# Designing a nanobody against a bacterial MmcQ/YjbR protein

The target is a bacterial DNA-binding protein of the MmcQ/YjbR family, or possibly one domain of it. The binding site spans helices and neighbouring loops.

Target sequence: MRSPIARLRRLCLSLPGAWEKVSHGEPTFWTGRKMFASFANAANHHGAGRHAVWCKATPVTQDLLLARSPARYFRPPYVGASGWIGIYLDSDPDWDEVAERLVHAHELAATKKRR

Starting nanobody: QVQLQESGGGLVMTGGSLRLSCAVSGRSLSLYAIAWFRQAPGKEREFVSGMFWLGGNTYSADSVKDRFTISRDKTKNTVYLQMNSLKPEDTAVYYCAADGGDDPIISTDTSAYDYWGQGTQVTVSS

Every structure and outcome here is a computational prediction, and none comes from an assay. Residues are numbered sequentially along each chain, not by an antibody scheme. Each variant is compared with the parent, the best design so far. Substitutions are always in the binder, whose recognition loops are CDR1, CDR2 and CDR3.

## 1. p.Gly56Leu

Does p.Gly56Leu in CDR2 make the binder stick better?

Result: No, predicted binding is much worse. Glycine and leucine both only graze target Ser14. Binder residues 28 and 29 gain contacts, but Gly55 and Asn57 lose hydrogen bonds around target Leu13 and Ser14. The loop may need glycine's flexibility to align these neighbours.

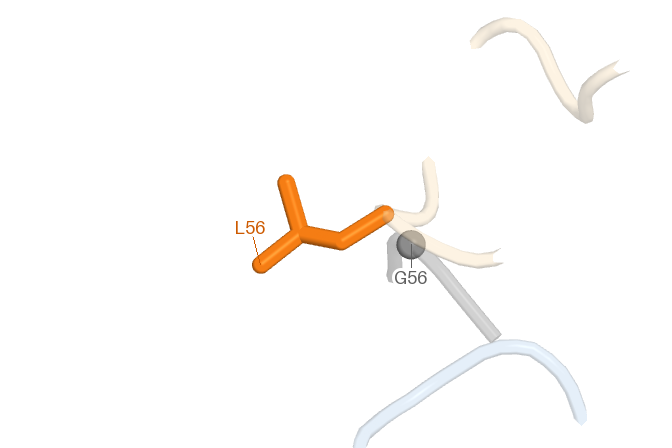
Close-up of p.Gly56Leu, with old side chains gray, new ones orange and target residues blue, though none is near enough to draw here. Throughout, dashed lines are the polar contacts of just the one model drawn; the discussion ignores those that don't recur across predictions.

## 2. p.Leu54Arg

With p.Leu54Arg in CDR2, would the binder hold on more firmly?

Result: No, far less firmly in the prediction. Leucine nestles among target Leu11, Leu15, Ala99 and Val103, whereas the variant cannot be placed reliably. This nonpolar patch probably accommodates a charge poorly.

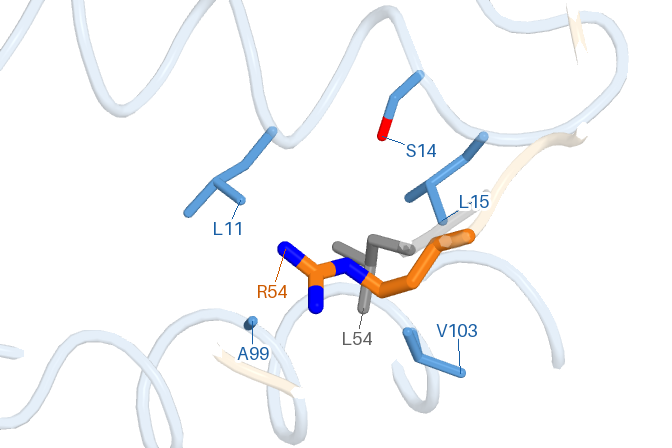
p.Leu54Arg beside target Leu11, Ser14, Leu15, Ala99 and Val103.

## 3. p.Ser30Val

Is p.Ser30Val in CDR1 an upgrade or a downgrade?

Result: A predicted upgrade, and the new parent. Serine hydrogen-bonds to target Asp96, while valine rests against Asp96 and Ala99. Covering nonpolar surface may be worth more here than a hydrogen bond that water could also supply.

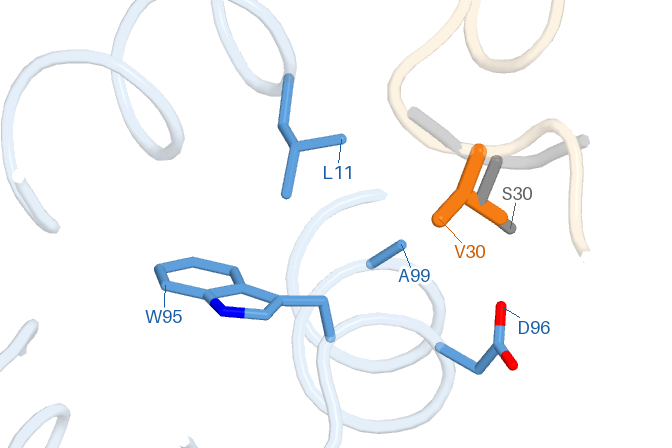
p.Ser30Val beside target Leu11, Trp95, Asp96 and Ala99.

## 4. p.Tyr32Pro and p.Pro104Arg

Do p.Tyr32Pro in CDR1 and p.Pro104Arg in CDR3 improve binding?

Result: No, modelled binding falls sharply. In the parent, Tyr32 brushes target Arg10 and Pro104 lies against Arg9 and Leu13. The variant has no dependable pose. Proline could distort CDR1, or arginine could repel target Arg9, but the pair cannot separate these explanations.

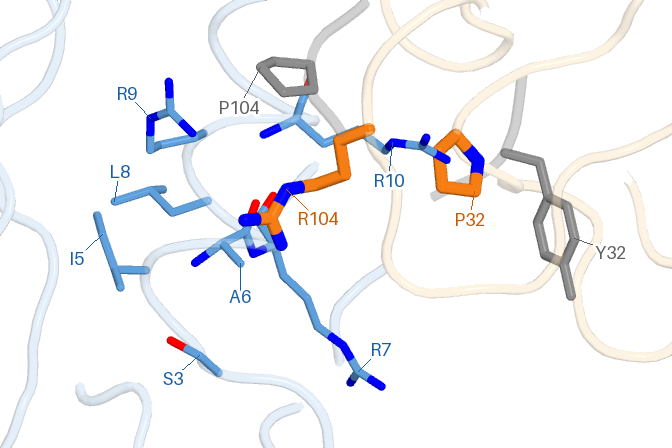
p.Tyr32Pro and p.Pro104Arg laid onto the parent's pose, near target Ala6, Arg7, Arg9 and Arg10.

## 5. p.Gly101Asp

Would p.Gly101Asp in CDR3 give a firmer hold?

Result: No, the computed hold is far weaker. Glycine's backbone hydrogen-bonds to target Arg10, and with aspartate the binding position becomes uncertain. An acid near arginine sounds attractive, but this spot may need glycine's small size or backbone freedom.

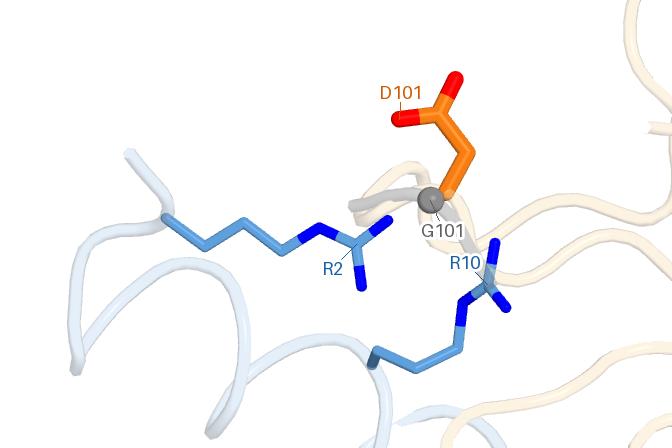
p.Gly101Asp beside target Arg2 and Arg10.

## 6. p.Asn57Ser and p.Pro104Asp

Is p.Asn57Ser in CDR2, together with p.Pro104Asp, a step up or down?

Result: A large predicted step down. Asn57 hydrogen-bonds to the backbone of target Leu13, Ser14 and Leu15, while the shorter serine reaches only Ser14. Asp104 keeps proline's contact with target Leu13 but loses Arg9. Binder Asp103 gains a salt bridge to target Arg10, apparently too little compensation. Either substitution could be responsible.

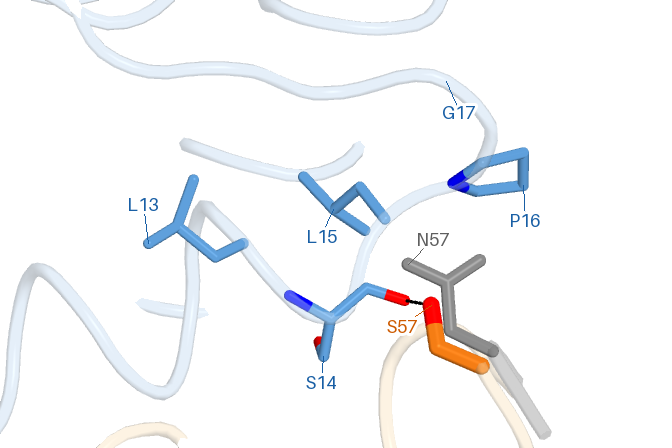
p.Asn57Ser beside target Leu13, Ser14, Leu15 and Pro16.

## 7. p.Gly55Met and p.Asp99Ala

Do p.Gly55Met in CDR2 and p.Asp99Ala in CDR3 help the binder stick?

Result: No, predicted binding is far poorer. Gly55 makes a backbone hydrogen bond to target Ser14, and Asp99 holds target Arg10 through a backbone hydrogen bond and a salt bridge. The variant yields no trustworthy pose. Methionine may crowd the loop and alanine cannot pair with a charge, but their effects are entangled.

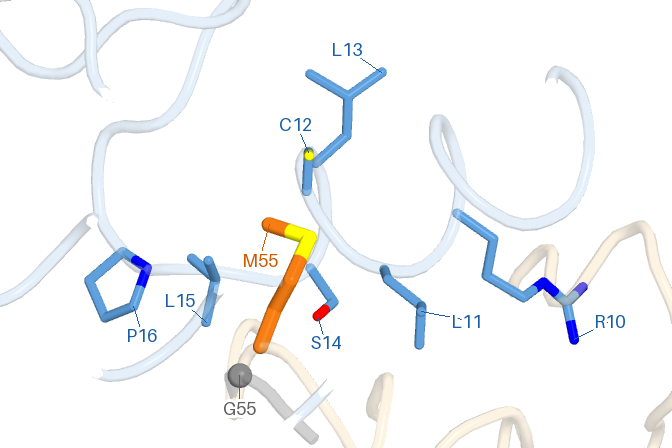
p.Gly55Met laid onto the parent's pose, near target Arg10, Leu11, Leu13, Ser14 and Leu15.

## 8. p.Asp103Arg

Would the binder grip more firmly with p.Asp103Arg in CDR3?

Result: Yes, it is predicted to, and this variant becomes the parent. Aspartate and arginine both make a backbone hydrogen bond to target Arg10, so the contacts do not explain the gain.

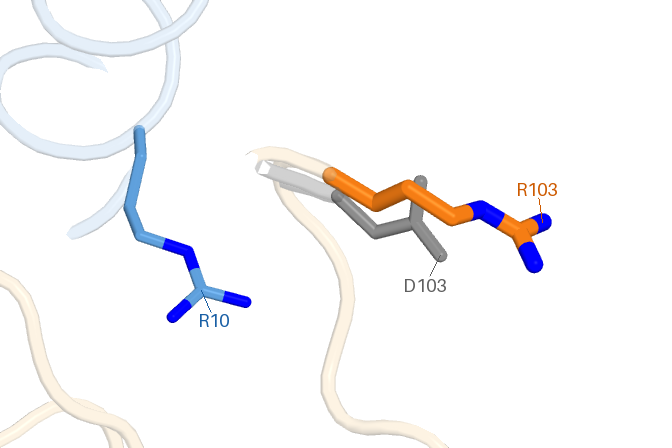
p.Asp103Arg beside target Arg10.

## 9. p.Ser28Tyr and p.Ile105Glu

Are p.Ser28Tyr in CDR1 and p.Ile105Glu in CDR3 an upgrade or a downgrade?

Result: A modelled upgrade, and both are carried forward. In the parent, Ser28 hydrogen-bonds to target Asp96. Tyrosine instead lies along Asp94, Trp95 and Asp96 and hydrogen-bonds to the backbone of Pro93. Ile105 only skims target Arg10, and glutamate makes no lasting contact.

Elsewhere, binder Val30 shifts from target Asp96 to Leu11, binder Leu54 picks up target Leu15, and the bonds to target Ser14 rearrange. Tyrosine's broad footprint is a plausible source of the gain, but no variant isolates it.

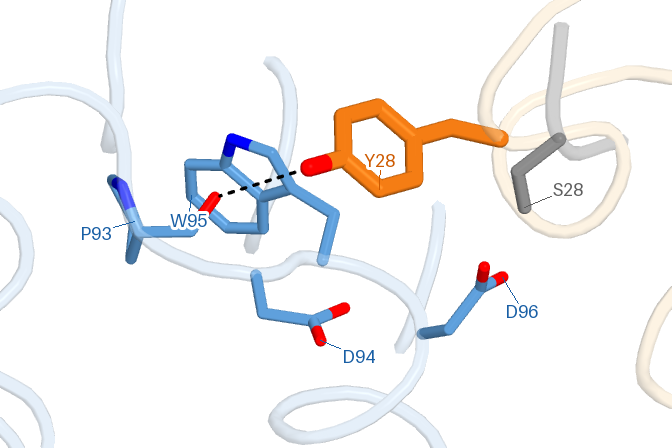
p.Ser28Tyr, with the old binder laid onto the new pose, beside target Pro93, Asp94, Trp95 and Asp96.

## 10. p.Asp102Glu

Does p.Asp102Glu in CDR3 strengthen binding?

Result: No, computed binding is worse. Aspartate touches target Ala6 and Arg9 and forms a salt bridge with Arg9, whereas glutamate keeps only Ala6. Binder Gly100 and Asp114 also lose their links to target Arg2, although Arg103 regains a backbone bond to Arg10. The charge is unchanged, so side-chain length probably matters.

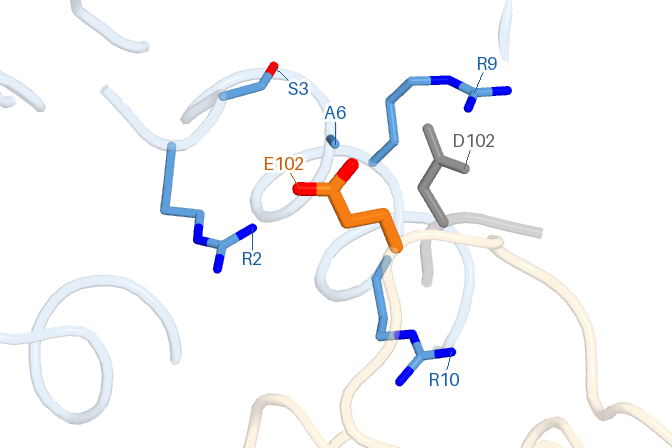
p.Asp102Glu beside target Arg2, Ala6, Arg9 and Arg10.

## 11. p.Phe52Ile and p.Asp102Trp

With p.Phe52Ile in CDR2 and p.Asp102Trp, would the hold be firmer?

Result: No, it is expected to be much looser. Phe52 sits against target Arg10 and Ser14, and Asp102 pairs with Arg9. The variant's placement is unreliable. Isoleucine lacks the aromatic face that suits arginine, and tryptophan replaces a charge with bulk. Either change could do the damage.

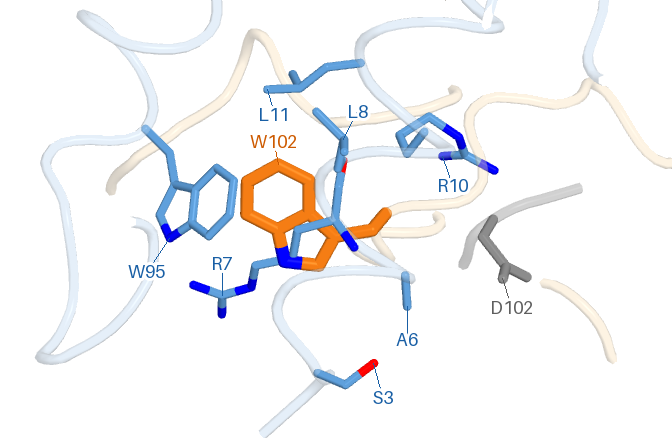
p.Asp102Trp laid onto the parent's pose, near target Ala6, Arg7, Arg10, Leu11 and Trp95.

## 12. p.Leu31Arg

For binding, is p.Leu31Arg in CDR1 a gain or a loss?

Result: A large predicted loss. Leucine fits against target Arg7, Leu11 and Trp95. Arginine keeps the backbone bond to target Arg10 but loses Leu11 and Trp95 and brings a positive charge close to Arg7. Binder Tyr28 and Val30 also lose contacts. Poorer nonpolar packing and repulsion probably both contribute.

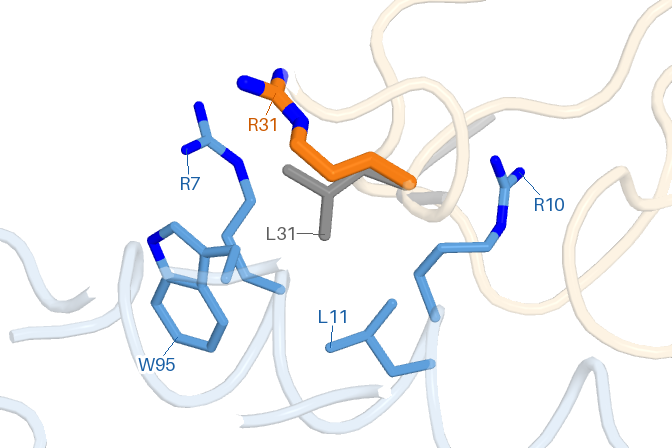
p.Leu31Arg beside target Arg7, Arg10, Leu11 and Trp95.

## 13. p.Leu54Trp

Does p.Leu54Trp in CDR2 make the binder stick better?

Result: No, modelled binding is much weaker. Tryptophan retains target Leu11, Ala99 and Val103, adds Glu100 and hydrogen-bonds to the Ala99 backbone, but loses Leu15. Binder Asn57 gains contacts while Asp102 lets go of target Arg9. The larger ring may shift the binder, suggesting that this patch selects for shape as well as nonpolar character.

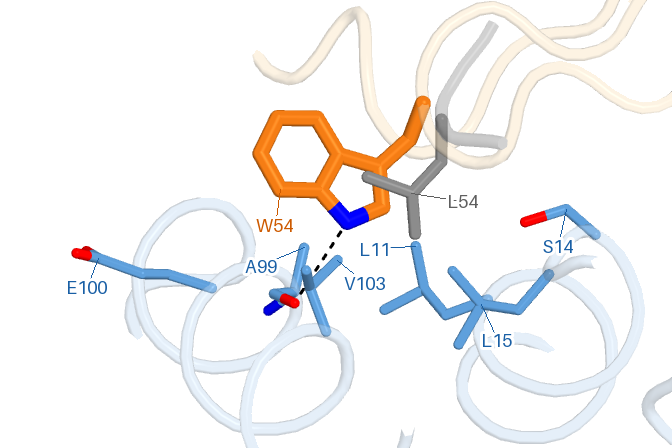
p.Leu54Trp beside target Leu11, Leu15, Ala99, Glu100 and Val103.

## 14. p.Leu31Trp

Would p.Leu31Trp in CDR1 tighten the grip?

Result: No, the predicted grip is far weaker. Tryptophan keeps leucine's contacts with target Arg7, Arg10 and Trp95 but misses Leu11, and binder Asp102 loses its salt bridge to target Arg9. Both replacements for Leu31 give up Leu11, which suggests that leucine's compact branch fits best.

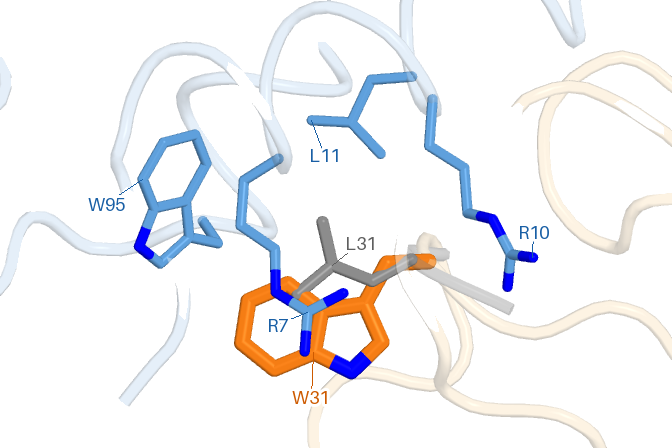
p.Leu31Trp beside target Arg7, Arg10, Leu11 and Trp95.

## 15. p.Leu54Arg

In the current parent, is p.Leu54Arg an upgrade or a downgrade?

Result: A steep computed downgrade, as in variant 2. This time arginine can be placed, hydrogen-bonding to target Ser14 and the backbones of Leu11 and Ala99. Of leucine's packing partners, only Leu15 remains, and binder Gly55 loses its backbone bond to target Ser14. The new polar bonds apparently cannot replace the nonpolar fit.

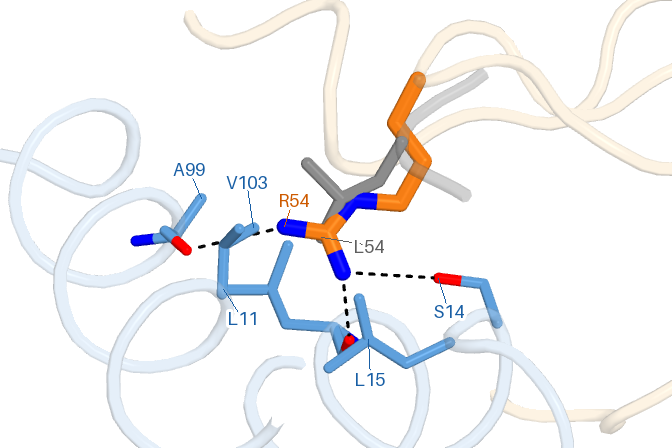
p.Leu54Arg in the later parent, beside target Leu11, Ser14, Leu15, Ala99 and Val103.

## The best design

Variant 9 is the best overall, carrying p.Ser28Tyr, p.Ser30Val, p.Asp103Arg and p.Ile105Glu. It is predicted to bind far better than the starting nanobody, with a confidently modelled interface.

Final sequence: QVQLQESGGGLVMTGGSLRLSCAVSGRYLVLYAIAWFRQAPGKEREFVSGMFWLGGNTYSADSVKDRFTISRDKTKNTVYLQMNSLKPEDTAVYYCAADGGDRPEISTDTSAYDYWGQGTQVTVSS

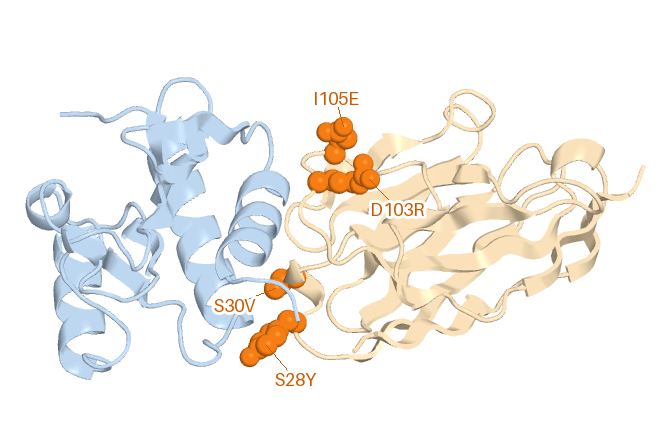
The whole final complex, with the target pale blue, the binder pale orange and side chains that differ from the start as orange spheres.

## What this target wants

The predictions favor compact nonpolar side chains around target Leu11: leucine at binder positions 31 and 54, and valine at 30. Tyr28 extends the interface along target Pro93 to Asp96, although its benefit appears only alongside Glu105.

On the target's arginine-rich side, they favor precisely placed acids. Binder Asp102 pairs with target Arg9, Asp99 with Arg10 and Asp114 with Arg2. Acidity is no general rule, since binder position 103 does better with arginine, for reasons the contacts leave open.

The best model also retains binder Phe52 against target Arg10 and Ser14, Gly55 and Asn57 bonded to Ser14, and Pro104 against Leu13. These, like Asp99, are changed only in pairs, so their individual importance is uncertain.

The predictions argue against arginine or tryptophan at binder positions 31 and 54, a longer acid at 102, and replacing Gly56 with leucine or Gly101 with aspartate. Throughout, they favor a close fit over added bulk or hydrogen bonds that disturb existing contacts.